User: The target is a Rho guanine nucleotide exchange factor from Bacillota.

Target sequence: MNAVIKITGVQGFMQPDAETVEFVTDGVYCRTEDGYQIFYHESALTGLAGTSTTVDITCDAITVERKGVLNTKMVFREGEKDRFLYDTRFGAATMGIETRKVAASFDDYGGDLSIDYVVNMEHTVASRNKLNMSVRLRS

Starting minibinder: LKELMRKVQRLIIIAFKAIMDYLGTGKPSEEGEKLMQAVWNIRMDLLEIYRELSELQEEIEKANN

Structure prediction before any mutation:
Amino acid sequence: MNAVIKITGVQGFMQPDAETVEFVTDGVYCRTEDGYQIFYHESALTGLAGTSTTVDITCDAITVERKGVLNTKMVFREGEKDRFLYDTRFGAATMGIETRKVAASFDDYGGDLSIDYVVNMEHTVASRNKLNMSVRLRS
Amino acid sequence: LKELMRKVQRLIIIAFKAIMDYLGTGKPSEEGEKLMQAVWNIRMDLLEIYRELSELQEEIEKANN
């Protein structure tokens, strides 16, 4: 199903001030056996040209997978810590993720997602991040 | 020592951001690829330096018990 996807991200590496990125794109929204799936192509506006993003929403977790120029798979479960690989053509780095808050409300017509999380890079750098996503079916 | 560690962290962040900005443009070039590979390698050396400084900081703290 064709959908309009609005993404708002907030990121603050080692600083309290945050940079907000807003991106609106066309994508695909569909029901899955365990929930919903969102798919879209990133662009230069998000700083991820040449990358596609798949978001799988289930009752247990939200998975954000990026493939292309950047390859990552982040799994968000509220209150849990996890590790993921940040894979590029120059090399790979292991990242830590700590999910602070997850809010998701989706039905067959779209919905809203909000994730508050912390990313740390090999125990030296931490960033407080927020991902907001709004999905609406194209009428 | 802690001030030095903070400076190394800033360099690691700068290197990481430069790599991400380059990857995000979607406009690869021969010069850019060589430069960013070097930046990645420098970042790896900075991470090693930070680890060594952290171990030194722990030794100093033990000595001050």
């Amino acid at each position: 199903m064709n959908a309009v996807i609005k993404i708002t991200g907030v990121q603050g590496f080692m600083q309290p001030d945050a940079e907000t990125v807003e991106f609106v794109t066309d994508g695909v929204y569909c029901r899955t056996e365990d929930g919903y799936q969102i798919f879209y192509h990133e662009s230069a506006l998000t700083g991820l040209a040449g990358t596609s993003t798949t978001v799988d929403i289930t009752c247990d977790a939200i998975t954000v997978e990026r493939k292309g120029v950047l390859n990552t798979k982040m799994v968000f479960r509220e209150g849990e810590k996890d590790r993921f690989l940040y894979d590029t053509r120059f090399g790979a780095a292991t990242m830590g993720i700590e999910t602070r808050k997850v809010a998701a409300s989706f039905d067959d017509y779209g919905g809203d997602l909000s994730i508050d999380y912390v990313v740390n890079m090999e125990h030296t750098v931490a960033s407080r991040n927020k991902l907001n996503m709004s999905v609406r079916l194209r009428s | 020592l802690k001030e030095l560690m903070r400076k190394v962290q800033r360099l690691i962040i700068i290197a990481f951001k430069a790599i991400m900005d380059y990857l995000g443009t979607g406009k690869p070039s021969e010069e850019g690829e060589k430069l960013m590979q070097a930046v990645w390698n420098i970042r790896m050396d900075l991470l090693e330096i930070y680890r060594e400084l952290s171990e030194l900081q722990e030794e100093i703290e033990k000595a001050n018990n």

Reply: Every structure and binding outcome here is predicted, and nothing is measured.

User: What does the binder mutation P28→K do?

Reply: Loop residue P28 grazes target R89. The swap is predicted to be harmless, although it brings another positive charge near that arginine.

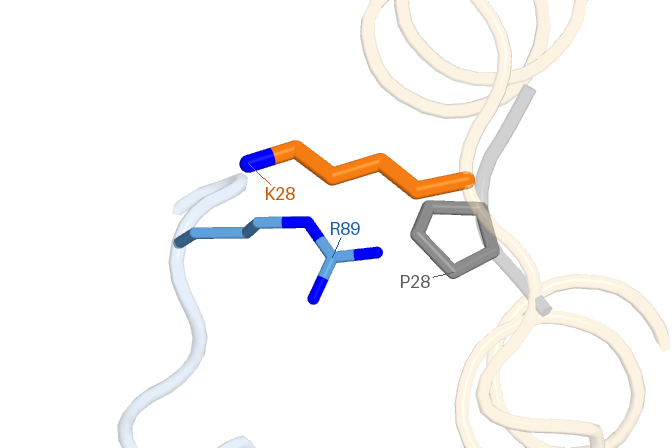
P28→K beside target R89, with the old side chain gray, the new one orange and target residues blue. Here and below, any dashes link polar atoms that lie close in one sampled model; some don't hold up in repeat predictions, and the text doesn't count them.

User: What about E33→M with Q37→W?

Reply: Both helix 2 residues touch target F90; E33 also forms a salt bridge with target R89, and Q37 hydrogen-bonds to F90's backbone. Predicted binding is far worse, with no reliable placement. Losing both polar links may be responsible.

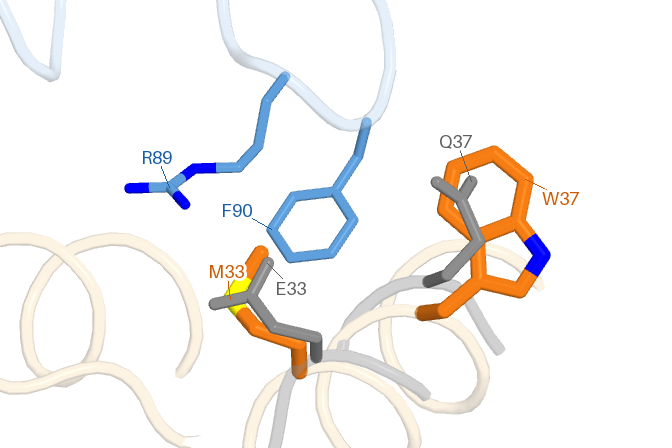
E33→M and Q37→W near target R89 and F90.

User: And Q9→E with M20→Q?

Reply: In helix 1, Q9 hydrogen-bonds to target T124's backbone, and M20 rests on target Y86. Predicted binding hardly changes. E9 lies against target V125, while Q20 skims target G47 and Y86.

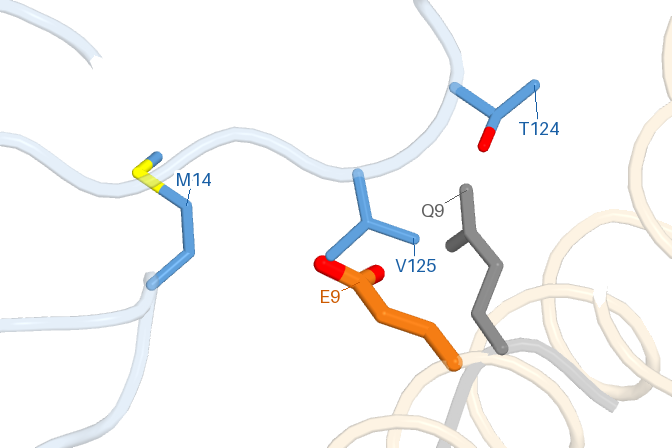
Q9→E with target M14, T124 and V125.

User: How about Q9→W with T25→Y?

Reply: Q9 bonds to target T124, and T25, in helix 1, grazes target A49. This pair is predicted to be very harmful. No convincing complex emerges, perhaps because one or both bulky rings fit poorly.

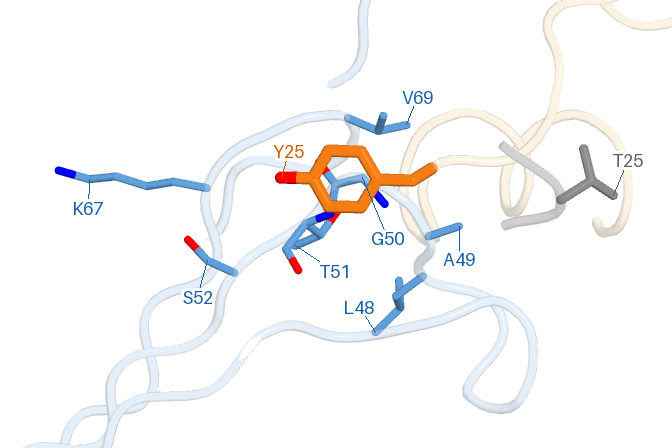
T25→Y, overlaid on the template's pose, near target L48, A49 and V69.

User: What does Y50→R do?

Reply: Y50, in helix 2, leans on target T124. The variant is predicted to bind far worse, and its placement is uncertain. A flexible, charged chain apparently cannot replace the ring's packing surface.

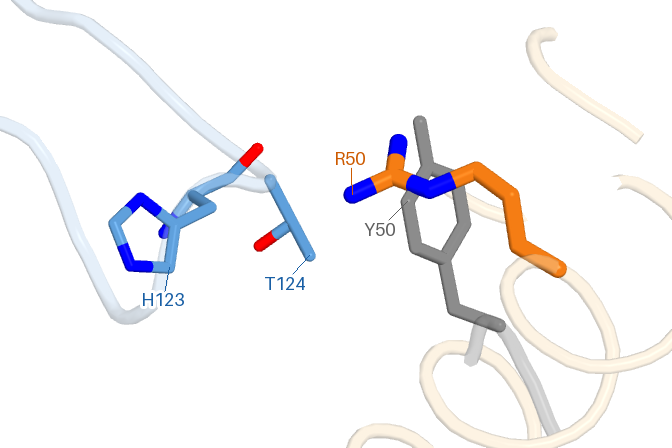
Y50→R, overlaid on the template's pose, beside target H123 and T124.

User: And E33→Y with Q37→L?

Reply: E33 and Q37 make the polar links to target R89 and F90. Binding is predicted to be much worse, with no dependable pose. The new side chains can supply neither the salt bridge nor Q37's hydrogen bond, a possible cause.

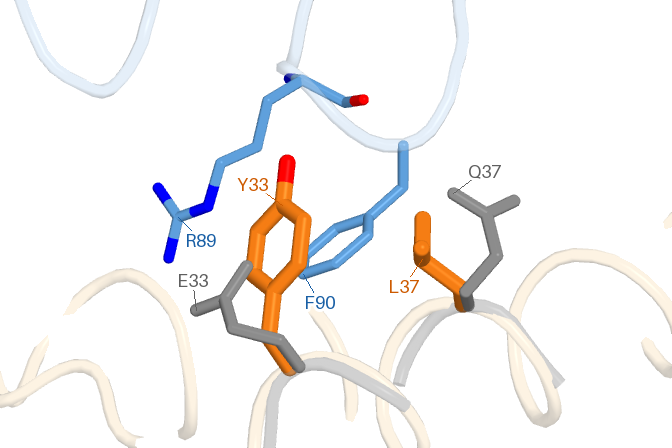
E33→Y and Q37→L, overlaid on the template's pose, near target R89 and F90.

User: What about Q37→F alone?

Reply: Q37 touches target F90 and bonds to its backbone. The mutation is predicted to be harmless. F37 keeps the packing, and binder Q9 gains packing against target T124, so the lost hydrogen bond seems dispensable.

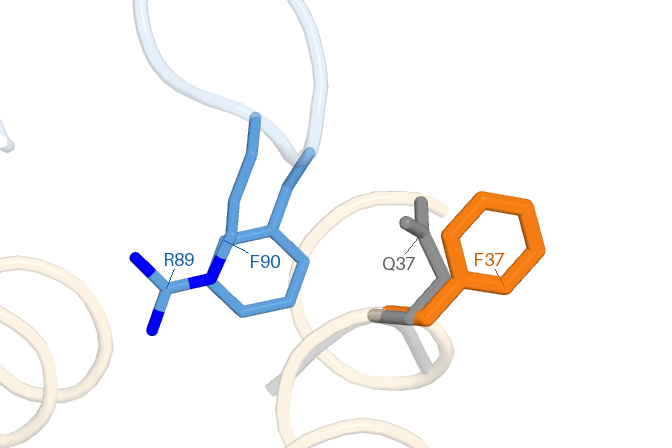
Q37→F beside target R89 and F90.

User: How does Y22→G with Q37→V fare?

Reply: Y22, in helix 1, and Q37 both contact target F90. Predicted binding stays level. G22's backbone hydrogen-bonds to target R89 and V37 still meets F90, perhaps offsetting the missing ring and binder M20's lost contact with target Y86.

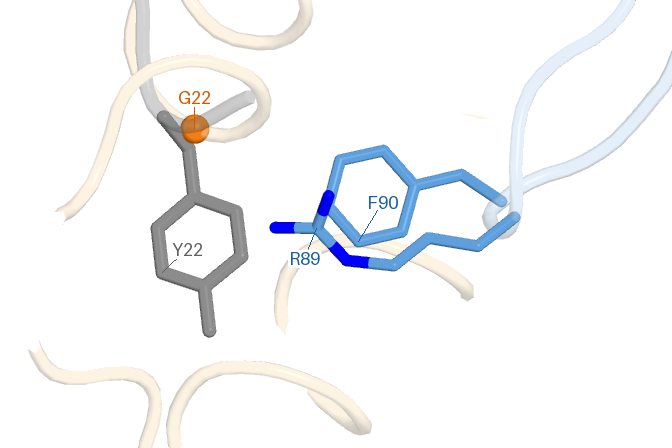
Y22→G near target R89 and F90.

User: And E33→D?

Reply: E33 pairs with target R89 and touches F90. Shortening it is predicted to be harmless. D33 retains the salt bridge and F90 contact, suggesting that charge matters more than length.

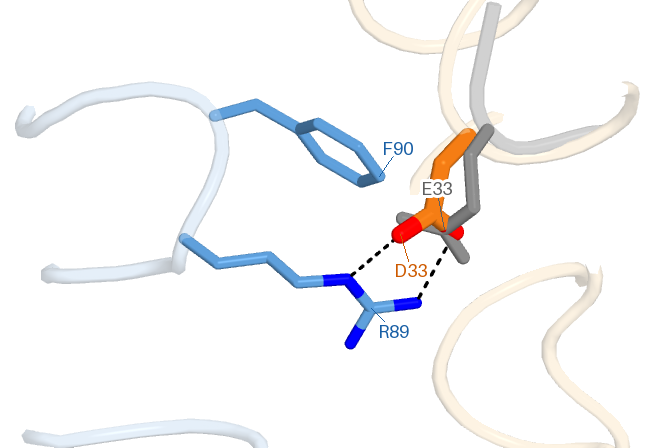
E33→D beside target R89 and F90.

User: What about Y22→I with L23→M?

Reply: Y22 touches target F90, while L23 nestles against target V69, T88 and F90. The pair is predicted to be very harmful, leaving no reliable pose. Since glycine is tolerated at 22, losing leucine's shape is a plausible cause, though isoleucine could also fit badly.

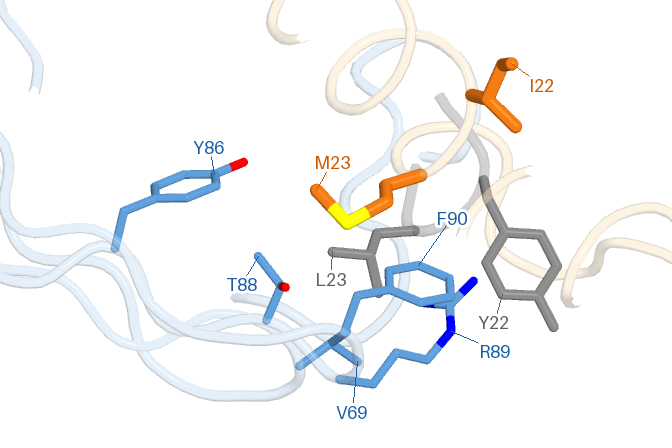
Y22→I and L23→M near target V69, T88 and F90.

User: What does M20→Q do alone?

Reply: M20 rests on target Y86. This variant is predicted to bind better and becomes the template. Q20 only brushes target G47 and Y86, so its contacts do not explain the gain.

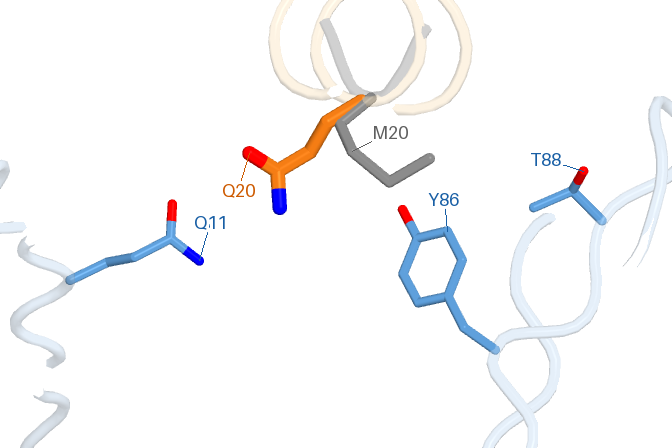
M20→Q with target Q11, Y86 and T88.

User: And I13→S with G24→L?

Reply: In the template's helix 1, I13 touches target V125, and G24 shares a backbone hydrogen bond with target A49. Predicted binding worsens. S13 hardly reaches V125, and L24 trades the bond for packing against target G47 and L48. Binder F16 loses target F13 and M95. These losses may outweigh new contacts from binder I19 to target F90 and Q20 to target Y86.

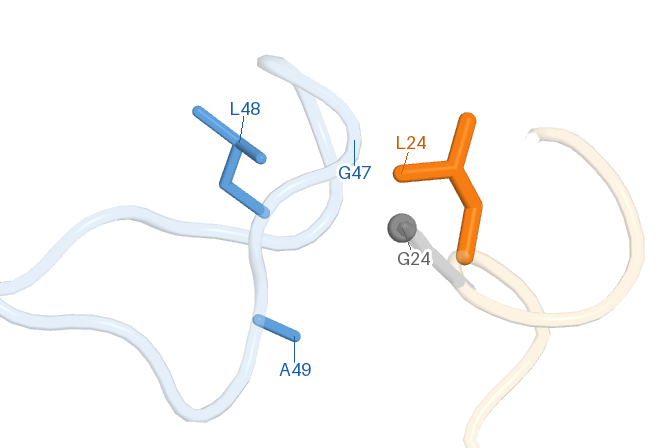
G24→L beside target G47, L48 and A49.

User: How about Q9→Y with Q37→S?

Reply: Q9 bonds to target T124's backbone and touches V125; Q37 bonds to target F90's backbone. Together the mutations are predicted to be harmful. Y9 lies against target M14, T124 and V125, while S37 scarcely meets F90. Losing both hydrogen bonds may cost more than a new salt bridge between binder R43 and target E122 returns.

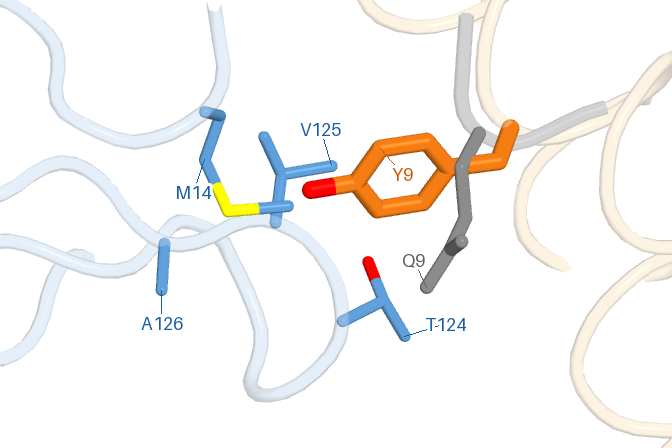
Q9→Y among target M14, T124, V125 and A126.

User: What about I13→M with F16→L?

Reply: I13 touches target V125, and F16, a turn along, sits among target F13, Y86, M95 and M121. The variant is predicted to bind far worse. M13 keeps V125, but L16 reaches only Y86 and M121, and binder G24 loses its bond to target A49. Leucine probably underfills this hydrophobic patch, though its effect is not isolated.

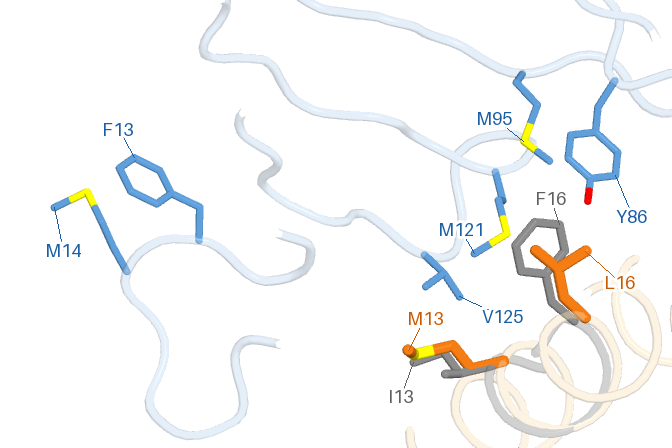
I13→M and F16→L near target F13, Y86, M95, M121 and V125.

User: And E33→D with R43→F?

Reply: E33 pairs with target R89, while R43, in helix 2, grazes target A93 and M121. The combination is predicted to be helpful, and both mutations join the template. D33 keeps the salt bridge and F43 settles against M121. Binder W40 gains target Y86, while F16 loses target F13. Since E33→D alone is neutral on the starting design, the added hydrophobic packing is the likelier cause.

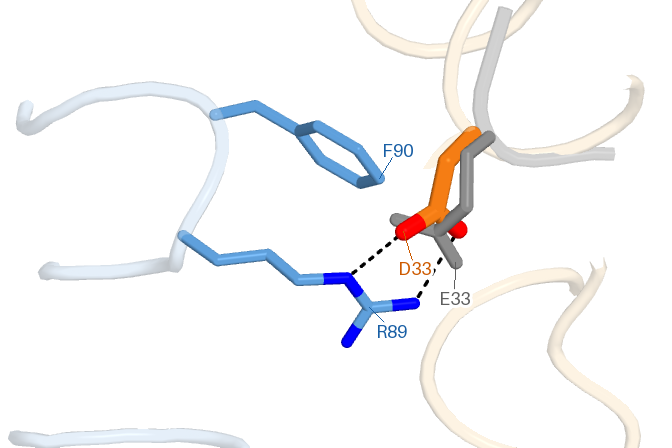
E33→D with target R89 and F90.

User: What does A38→S do?

Reply: A38, in helix 2, has no lasting target contact. The change is predicted to be harmless, probably because serine also stays out of the interface.

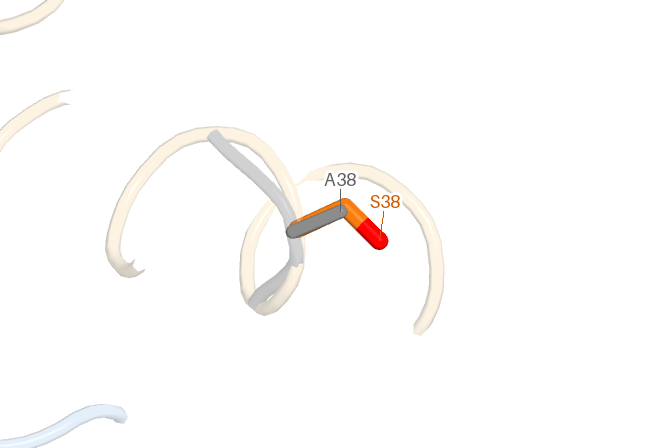
A38→S, with no target residue close enough to draw.

User: And Q37→Y?

Reply: Q37 touches target F90 and bonds to its backbone. Predicted binding is about the same. Y37 lies against target R89 and F90 and bonds to R89's backbone instead, apparently an even trade.

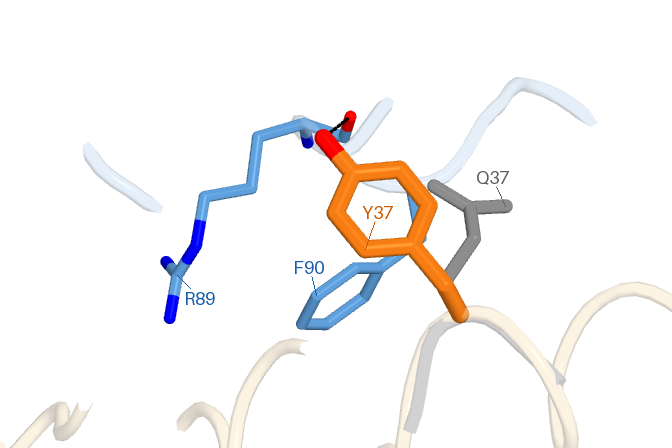
Q37→Y beside target R89 and F90.

User: How about Q9→E with T25→V?

Reply: Q9 bonds to target T124's backbone, while T25 has no stable contact in this template. The variant is predicted to bind better, and both mutations are kept. E9 hydrogen-bonds to target T124 and V125's backbone and rests against V125. V25 brushes target A44 and A49, and binder F16 regains target F13. The new bonds may help, but Q9→E brings no gain in its earlier pairing, so neither mutation earns sole credit.

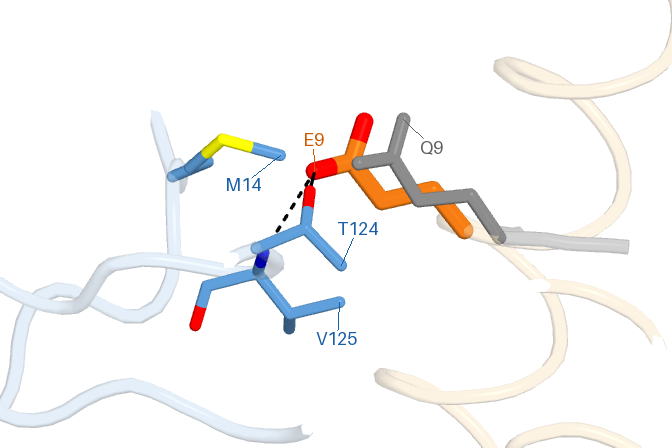
Q9→E near target M14, T124 and V125.

User: What about Q20→T with M44→W?

Reply: Q20 now hydrogen-bonds to target Q11, and M44, in helix 2, touches target A93. The pair is predicted to be very harmful. T20 loses that bond and only skims target G47 and Y86, while W44 still meets A93. The lost bond, tryptophan's bulk or both could be responsible.

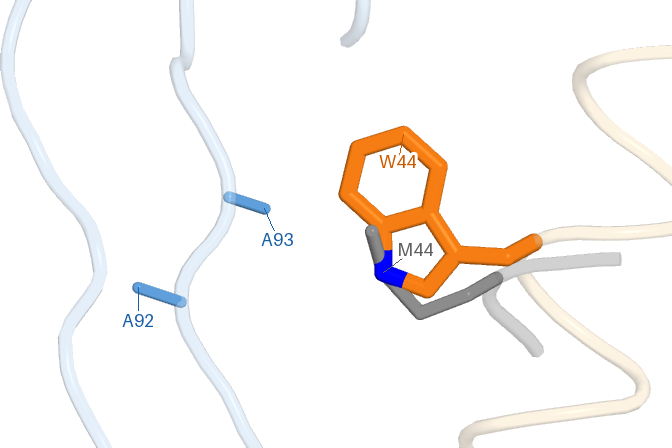
M44→W beside target A92 and A93.

User: Which design comes out best overall?

Reply: The template carrying Q9→E, M20→Q, T25→V, E33→D and R43→F, which is predicted to bind far better than the start.

Final sequence: LKELMRKVERLIIIAFKAIQDYLGVGKPSEEGDKLMQAVWNIFMDLLEIYRELSELQEEIEKANN

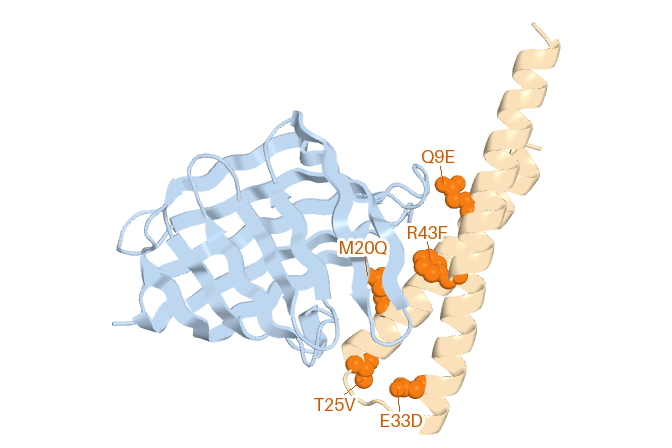
The final complex, with the target pale blue, the binder pale orange and side chains that differ from the start as orange spheres.

User: What does this target want from a binder?

Reply: The predictions favor hydrophobic packing from both helices, supported by polar links. On helix 1, that means aromatic F16 against target F13, Y86, M95 and M121, branched I12 and I13 against target V125, and L23 against target V69, T88 and F90. On helix 2, they favor aromatics: W40 across target Y86 and F90 through A93, F43 on target M121, and Y50 on target T124.

The favored polar links are an acid at binder position 33 for target R89, glutamine at 20 for target Q11, a hydrogen-bonding glutamate at 9 for target T124 and V125, and G24's backbone bond to target A49. Binder positions 28 and 38 tolerate the swaps tried, and 37 accepts phenylalanine or tyrosine.

The predictions argue against arginine at binder position 50. Less certainly, because the evidence comes from paired mutations, they disfavor removing the acid at 33, shrinking 13, 16 or 20, replacing L23 or G24, and placing large rings at 9, 25 or 44.